# Designing a minibinder against a uracil-DNA glycosylase-like protein

The target is a uracil-DNA glycosylase-like domain-containing protein from Pseudomonadota.

Target sequence: MTSVPRKASFPLVADAGTRLLVLGSLPGEKSLAAGEYYANRGNHFWRLMGLVTGEDLPALAYDDRLAALLRHGIGLWDVIADATRAGSLDSAIRDPRVRDLAAVVRSLPALRAIAFNGATAARLGLSQLGPVAEGYEIIRLLSSSGACAVTTAVRQADWLRLRPLVATD

Starting binder sequence: MRRRFIRHVEMIIYVSPEEAQNIEEMVAEVLGGGPRSRRVRVRVRRRDRRRAILDAEAEGVRYDVEARLRRTSSGLVRITLTIRER

The two are predicted to dock like this:
């Protein structure tokens, strides 16, 4: 039996100053190939977070993008630790192993808010968090994926809801 | 009883070169939830320029910690921490 490969998501990006954690579902194929969050050029994530932080994140090298997010109190992770999936679409995800989000969010002393990038992340993440979610502001974002059928203006307005939640200093 | 970390996590942080030289204090801040926070004991078992192996204890829980270090083009040090409850 030839199996579809099992794909693993990336390490948590967070520190003691993280006030907002942005959670995706499982990295797409281009992200996995590069070893980088949101590496697909069709994904709006880095431009959206550039608007949220006020920094020109797409112009920065990848490590500097992550460091910039952390300076603004923003962490990154995915709700799925690993899963099988043909292609990059969330609808093709099979047998997901969901991370212990509840333990991690309680370990982040400054955390106030959790944002889910897309519906799959929100569904799985809120199910895992259970009542722990009540301790945090929950933001359900329209997916940054280019496959998400919304206008640029609508997506930008949605993601700008994050701006009051991040440090501007 | 408060749980500060899950049993196993891999995480990325970015620090200055000075902070990276002081790896015990940096790991203690991660496990204690910030500077000058809870009592955390950290001891380096082995260290070179790219890697540190540490023992840690926070709130009665013991951890194995591996830190992998890499300089970035901007001069920050990227640290990938693997933290496992013992």
């Amino acid at each position: 039996m030839t199996s579809v490969p099992r794909k693993a998501s990336f390490p948590l990006v967070a520190d003691a100053g993280t006030r907002l954690l942005v959670l995706g579902s499982l990295p797409g194929e281009k992200s996995l190939a590069a070893g980088e969050y949101y590496a697909n050029r069709g994904n709006h994530f880095w431009r959206l977070m550039g608007l949220v932080t006020g920094e020109d994140l797409p112009a920065l090298a990848y490590d500097d993008r992550l460091a910039a997010l952390l300076r603004h109190g923003i962490g990154l992770w995915d709700v799925i630790a690993d899963a099988t999936r043909a292609g990059s679409l969330d609808s093709a995800i099979r047998d997901p192993r969901v991370r212990d989000l509840a333990a991690v969010v309680r370990s982040l002393p400054a955390l106030r808010a959790i944002a889910f990038n897309g519906a799959t992340a929100a569904r799985l993440g809120l199910s895992q968090l259970g009542p722990v979610a009540e301790g945090y502001e929950i933001i359900r974002l329209l997916s940054s994926s280019g496959a998400c059928a919304v206008t640029t203006a609508v997506r930008q307005a949605d993601w700008l809801r994050l701006r009051p939640l991040v440090a501007t200093d | 009883m408060r749980r500060r970390f899950i049993r196993h996590v891999e995480m990325i942080i970015y620090v200055s070169p000075e902070e990276a030289q002081n790896i015990e204090e940096m790991v203690a801040e991660v496990l204690g939830g910030g500077p000058r926070s809870r009592r955390v004991r950290v001891r380096v078992r082995r260290r070179d320029r790219r890697r540190a192996i540490l023992d840690a204890e926070a709130e009665g829980v013991r951890y194995d910690v591996e830190a992998r270090l890499r300089r970035t083009s901007s001069g920050l040090v990227r640290i990938t921490l693997t933290i496992r409850e013992r």

All structures and binding outcomes here are computed predictions, and none has been measured.

## Phe5Met, Glu10Asp, Tyr14Pro and Arg78Ile

With these edits to the starting design, predicted binding drops sharply, and the binder cannot be placed reliably. In the starting design, binder Glu10 pairs its backbone with target Leu12, Tyr14 lies against target Asp63, Leu66 and Ala67, and Arg78 forms a salt bridge with Asp63. Phe5 only grazes target Ser107. Proline suits a strand poorly and isoleucine cannot make a salt bridge, but no edit can be blamed individually.

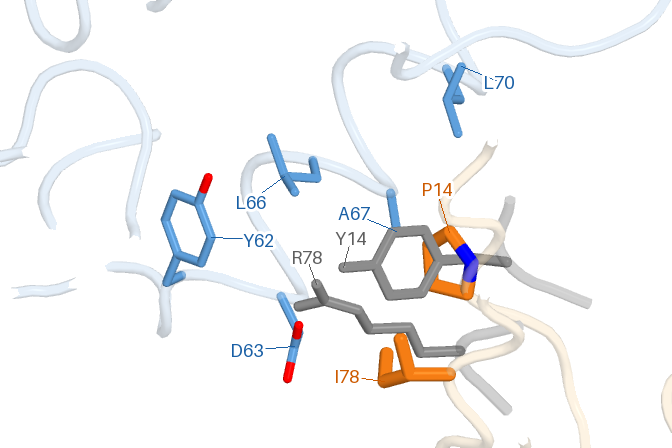
Tyr14Pro and Arg78Ile are laid onto the earlier pose near target Asp63, Leu66 and Ala67, with old side chains gray, new ones orange and target residues blue. These views use one predicted model apiece and draw its polar contacts as dashes; only those that persist from model to model count as bonds in the text.

## Ser73Ala

The edit under evaluation is Ser73Ala, and the result is a tighter predicted binder than the current lead. Binder Ser73, in a loop, brushes target Ala61 and Asp64, while alanine makes no lasting contact, so the contacts do not explain the gain. This candidate becomes the current lead.

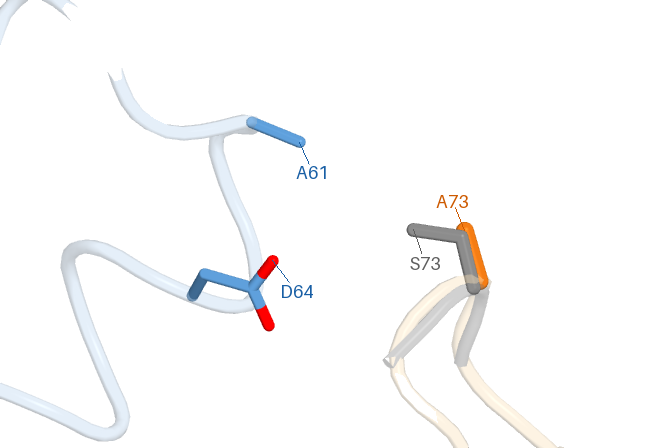
Ser73Ala is shown beside target Ala61 and Asp64.

## Ile6Thr, Met11Phe, Ile12Val and Tyr14Arg

Carrying these edits, the binder is probably much weaker than the current lead, and its pose is uncertain. In the lead, binder Ile6 touches target Ser107 and Met11 touches target Leu12. Binder Ile12 rests on target Pro11 and Val13, with backbone hydrogen bonds to Leu12 and Ala14. Reshaping these side chains while removing the Tyr14 ring may disturb too much nonpolar packing.

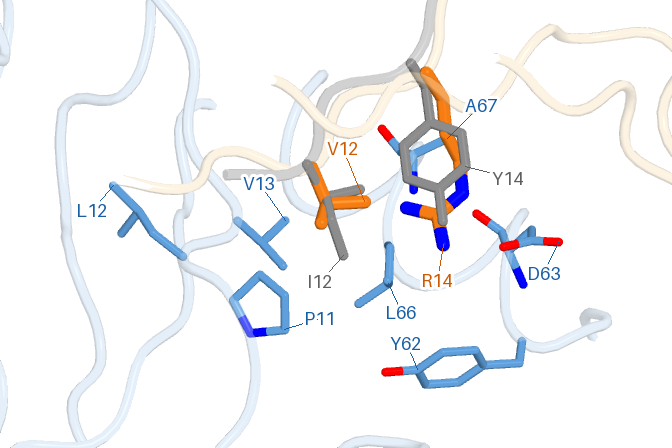
Tyr14Arg and Ile12Val are overlaid on the earlier pose near target Pro11, Val13, Asp63 and Leu66.

## Tyr14Asp and Arg70Lys

This pair gives a far worse predicted binder, with no dependable pose. In the lead, binder Tyr14 hydrogen-bonds to target Asp63, and Arg70, on the fourth strand, forms a salt bridge with it. Lysine keeps the positive charge, whereas aspartate would bring a negative one close to Asp63. Repulsion is plausible, although the edits are not separated.

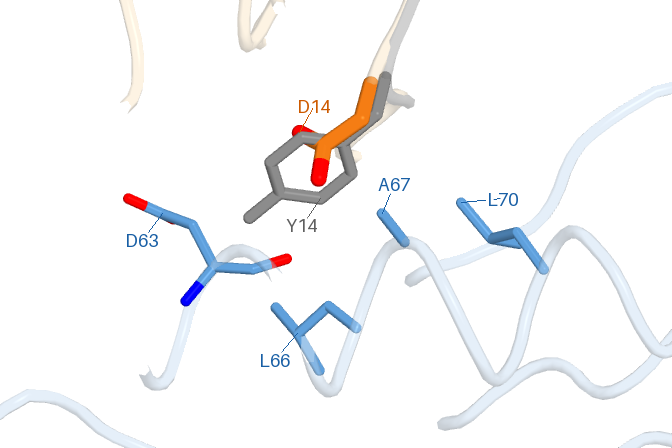
Tyr14Asp is overlaid on the earlier pose near target Asp63, Leu66, Ala67 and Leu70.

## Phe5Arg

The Phe5Arg variant should bind about as well as the current lead. Binder Phe5, in the N-terminal loop, lies against target Ser107, whereas arginine only skims Ala103. Meanwhile, binder Arg4 gains a salt bridge to target Asp100 and touches Ala102 and Ala103. The loop seems to trade one set of contacts for another, and the edit is not kept.

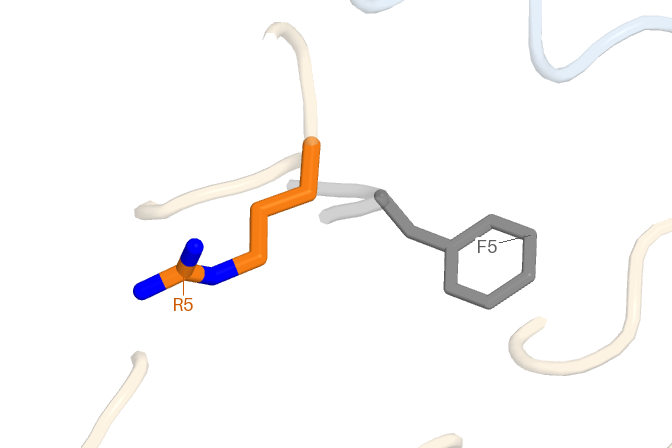
Phe5Arg is shown with the old binder laid onto the new pose and no target residue close enough to draw.

## Ile12Phe, Tyr14Ile, Gly33Glu and Gly34Tyr

If these edits are made, binding is likely to be far poorer, and no trustworthy pose emerges. The binder's loop glycines make only glancing contact with target Ala16 and Pro109, while Ile12 and Tyr14 sit at the heart of the interface. Their replacements are nonpolar but differently shaped, so poor fit is one possibility. Lost loop flexibility is another.

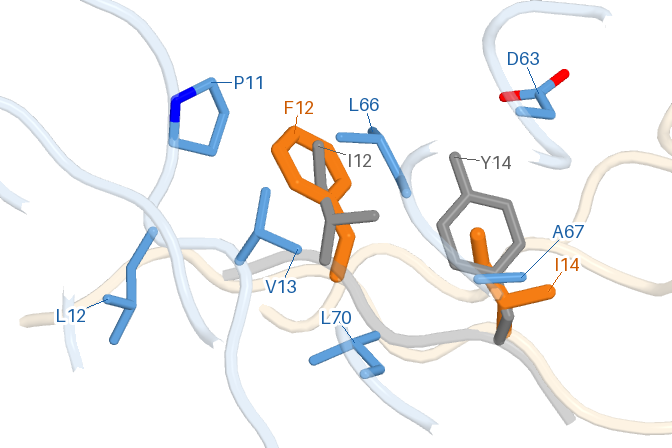
Tyr14Ile and Ile12Phe are overlaid on the earlier pose near target Pro11, Val13, Leu66 and Ala67.

## Phe5Leu and Ile12Leu

With this pair, modelled binding falls steeply and the pose becomes unreliable. Binder position 5, next to target Ser107, has already tolerated arginine, so suspicion falls on position 12. Isoleucine branches near the backbone, which favors strands, and may fit target Pro11 and Val13 in a way leucine cannot.

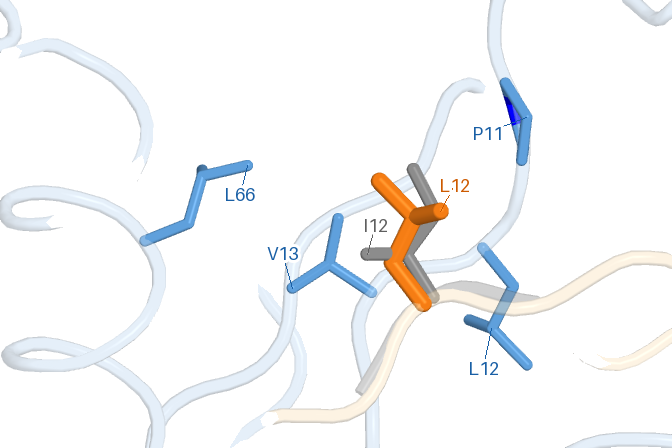
Ile12Leu is shown near target Pro11, Leu12, Val13 and Leu66.

## Val9Ala, Glu10Gln, Arg70Glu and Arg78His

These edits together yield a much looser predicted binder, without a settled pose. In the lead, binder Val9 and Glu10 contact target Leu12 and Pro11, and both arginines pair with target Asp63. Glutamate reverses one charge and histidine is mostly neutral, so losing that pairing is a likely contributor.

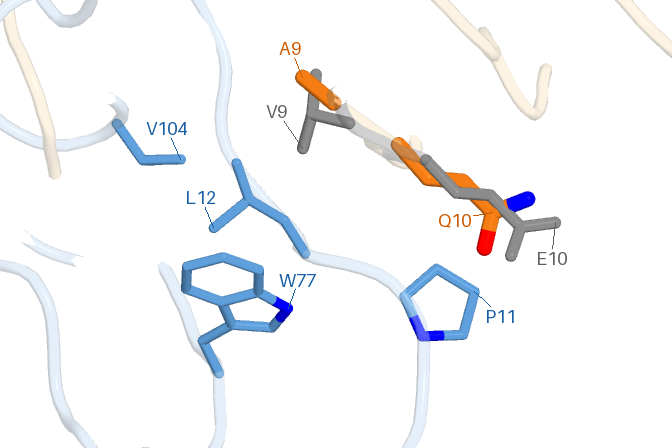
Glu10Gln and Val9Ala are overlaid on the earlier pose near target Pro11, Leu12, Trp77 and Val104.

## Phe5Arg and Glu10Tyr

Carrying both edits, the binder is probably far weaker, and its placement is doubtful. Phe5Arg alone is roughly neutral, which points to Glu10Tyr. Binder Glu10 lies against target Pro11 where the backbones pair, and a bulky ring may not fit there.

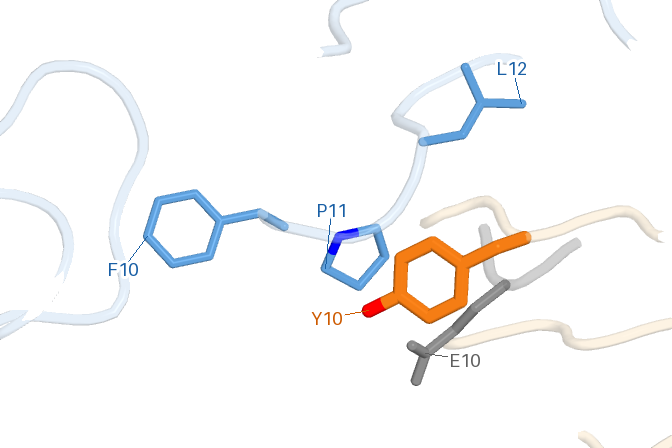
Glu10Tyr is overlaid on the earlier pose near target Phe10, Pro11 and Leu12.

## Glu29Phe

Glu29Phe brings essentially no change in predicted binding. On a binder helix, Glu29 just reaches target Ala16, and phenylalanine settles against it more fully. Covering such a small side chain apparently adds little, and the current lead stays.

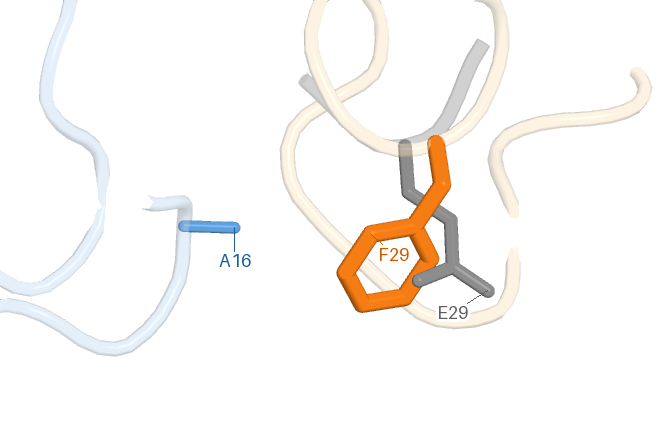
Glu29Phe is shown beside target Ala16.

## Glu10His and Leu76Tyr

This variant should bind much less tightly than the current lead, and it has no reliable pose. Histidine puts another ring at binder position 10, beside target Pro11. Tyrosine enlarges position 76 on the fifth strand, where leucine grazes target Ala67. Either could crowd the interface.

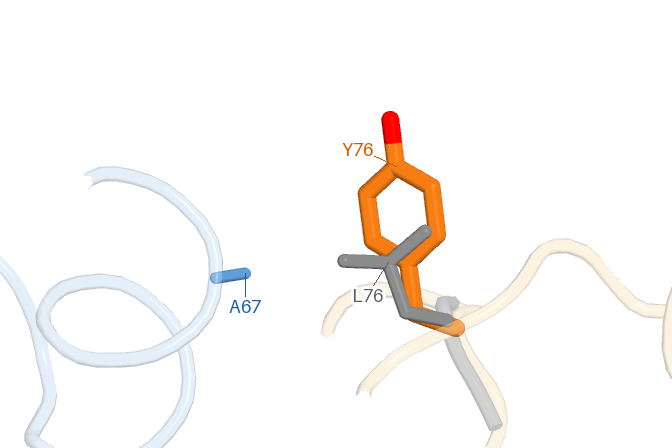
Leu76Tyr is overlaid on the earlier pose beside target Ala67.

## Arg78Tyr

If Arg78Tyr is made, binding is likely to be far poorer, with no convincing pose. Binder Arg78 reaches from the fifth strand to target Asp63, and neutral tyrosine cannot reproduce that salt bridge. This lone edit suggests that the charge matters, consistent with the candidates carrying isoleucine or histidine here.

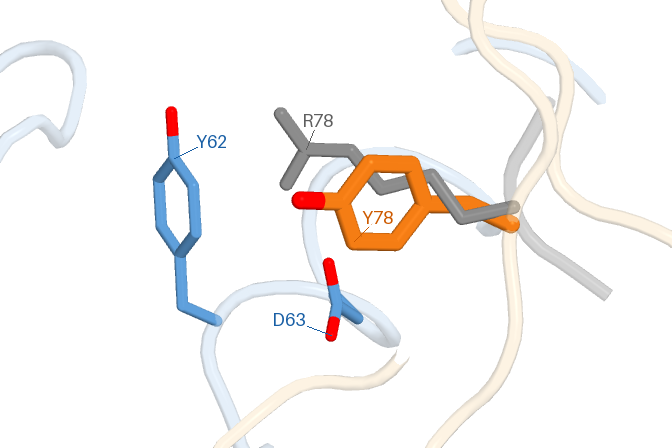
Arg78Tyr is overlaid on the earlier pose near target Tyr62 and Asp63.

## Glu10Gln and Tyr14Phe

With these edits, predicted binding rises. Binder Gln10 keeps glutamate's contact with target Pro11 and its backbone bond to Leu12. Phe14 gives up the hydrogen bond to target Asp63 but still lies against Asp63, Leu66 and Ala67, and now reaches Leu70. Binder Thr72 and Ser74 gain hydrogen bonds to target Asp64, while Ile13 leaves target Asp15.

A plain aromatic ring may suit this largely nonpolar helix face, though the credit cannot be divided. Both edits enter the current lead.

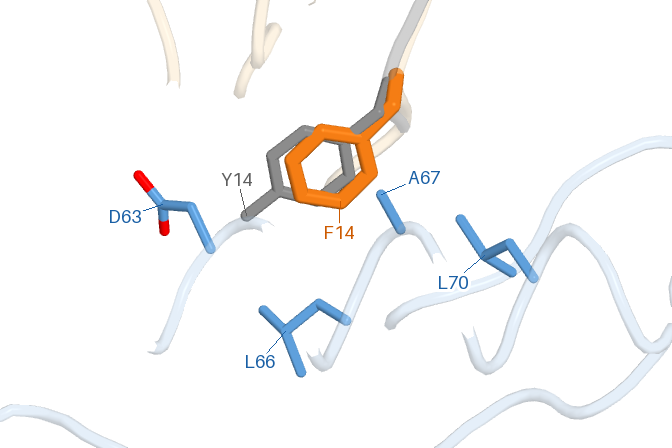
Tyr14Phe is shown against target Asp63, Leu66, Ala67 and Leu70.

## Ile12Lys

The edit evaluated is Ile12Lys, and the result is a far looser predicted binder that cannot be placed with confidence. A flexible, charged side chain replaces the binder isoleucine resting on target Pro11 and Val13. Together with the candidates carrying valine, phenylalanine or leucine, this suggests a need for both nonpolar character and a particular shape.

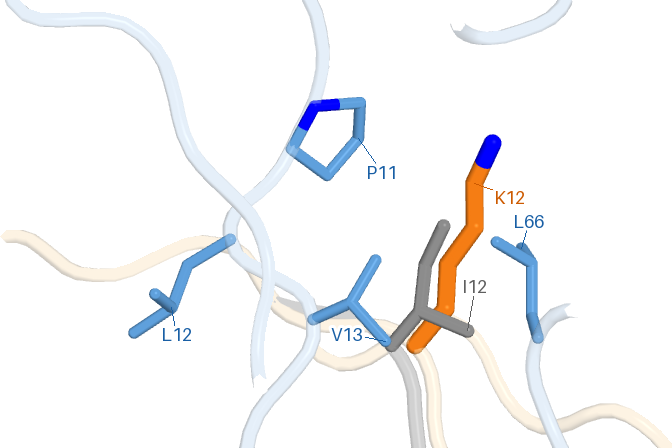
Ile12Lys is overlaid on the earlier pose near target Pro11, Leu12, Val13 and Leu66.

## Met1Leu, Arg2Asn, Arg41Glu and Arg46Ser

Carrying these edits, the binder is probably stronger than the current lead. Binder positions 1 and 2 previously held no steady contact. Now Leu1 and Asn2 both lie against target Ser107, and Asn2 hydrogen-bonds to the backbones of Arg106 and Ser107. Binder Phe5 moves from Ser107 to target Ala103 and Arg106, while Val9 leaves target Leu12.

Anchoring the N-terminus at the end of this target helix may explain the gain. Positions 41 and 46, on the binder's second strand, stay off the target but could act indirectly. All these edits join the current lead.

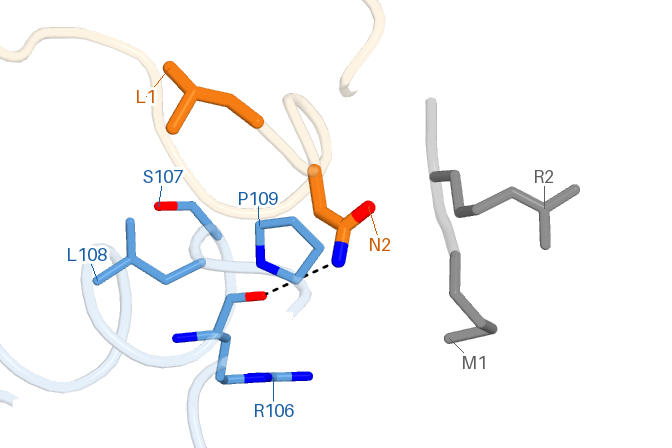
Arg2Asn and Met1Leu are shown near target Arg106, Ser107, Leu108 and Pro109, with the old binder laid onto the new pose.

## His8Ser

His8Ser gives a worse predicted binder. Neither residue at this position on the binder's first strand holds a contact with the target, and binder Val9 even regains target Leu12. The contacts leave the decline unexplained, and His8 is retained.

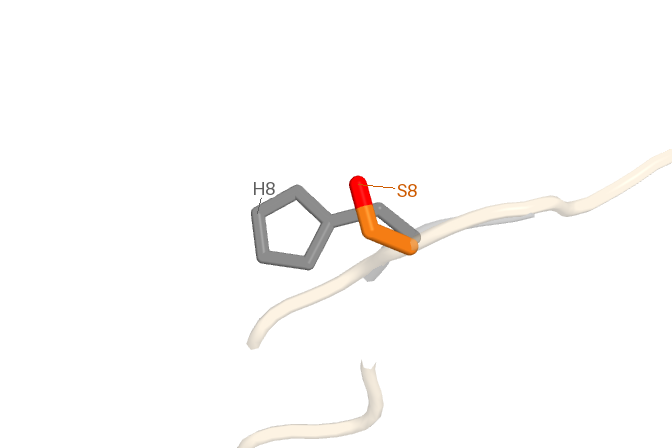
His8Ser is shown with no target residue close enough to draw.

## Leu1Met, Phe5Arg, Phe14Tyr and Leu76Ala

This variant should bind far less tightly than the current lead. Binder Met1 loses target Ser107, and Asn2 loses its packing and backbone pairing there. Arg5 only skims target Ala103, Ile6 leaves target Val104, and Ala76 no longer reaches target Ala67. Tyr14 restores the hydrogen bond to target Asp63, and Arg4 pairs with target Asp100, but these gains apparently cannot offset the losses. The loosened N-terminus is a plausible cause.

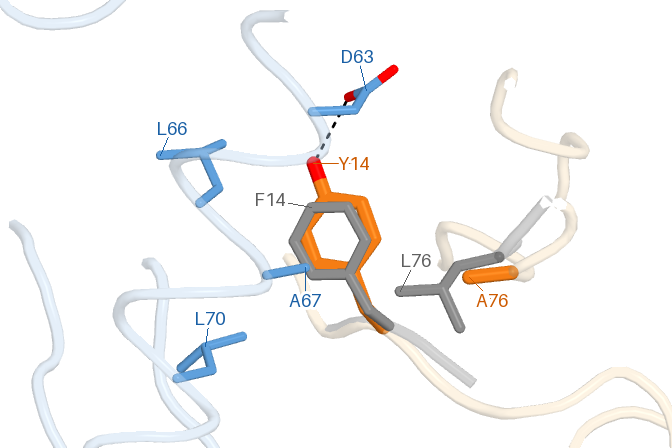
Phe14Tyr and Leu76Ala are shown near target Asp63, Leu66, Ala67 and Leu70.

## Met11Val and Asn22Arg

If these edits are made, binding is likely to be much poorer. Binder Met11 rests on target Leu12, a contact the shorter valine loses, while loop position 22 stays off the target either way. The pose shifts, weakening the hold of binder Asn2 on target Ser107 and parting Phe5 from target Ala103. Methionine's reach may help seat the strand, though Asn22Arg could also contribute.

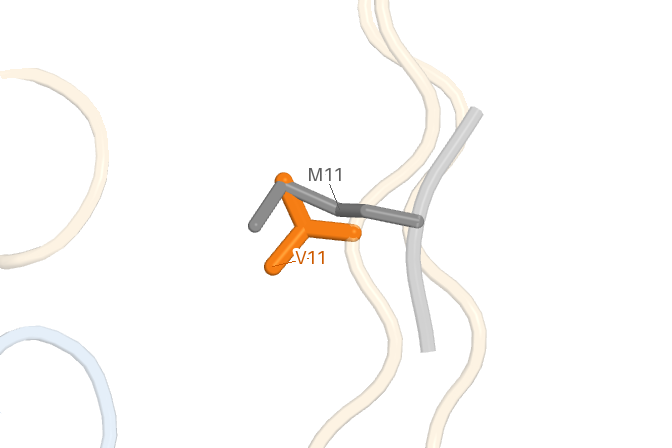
Met11Val is shown with the old binder laid onto the new pose and no target residue close enough to draw.

## The final design

The best design overall carries Met1Leu, Arg2Asn, Glu10Gln, Tyr14Phe, Arg41Glu, Arg46Ser and Ser73Ala. It is predicted to bind far better than the starting design, with a confidently modelled interface.

Final sequence: LNRRFIRHVQMIIFVSPEEAQNIEEMVAEVLGGGPRSRRVEVRVRSRDRRRAILDAEAEGVRYDVEARLRRTASGLVRITLTIRER

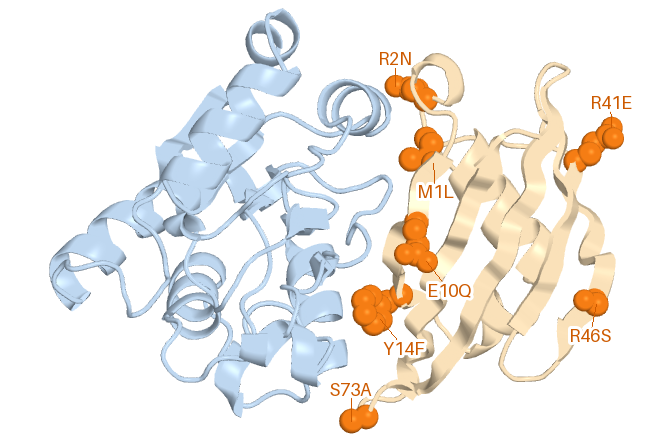
The whole final complex is shown with the target pale blue, the binder pale orange and the side chains that differ from the start as orange spheres.

## What this target wants from a binder

The predictions favor a binder strand whose backbone pairs with target Leu12 and Ala14. Along it, they favor an unbranched polar side chain such as glutamine at position 10, long nonpolar methionine at 11, and isoleucine at 12 against target Pro11 and Val13. Position 14 does best with an aromatic ring, phenylalanine in the final design, over target Leu66, Ala67 and Leu70.

Nearby, the favored design pairs binder Arg70 and Arg78 with target Asp63, and offers hydrogen bonds from Thr72 and Ser74 to target Asp64. At the N-terminus, Leu1, Asn2, Phe5 and Ile6 cover the target helix from Ala103 to Ser107.

The predictions argue most directly against lysine at binder position 12, tyrosine at 78 and serine at 8. With less certainty, because the edits come in combination, they also discourage other replacements of Ile12, rings at 10, a shorter side chain at 11, nonaromatic residues at 14, and negative charge facing target Asp63.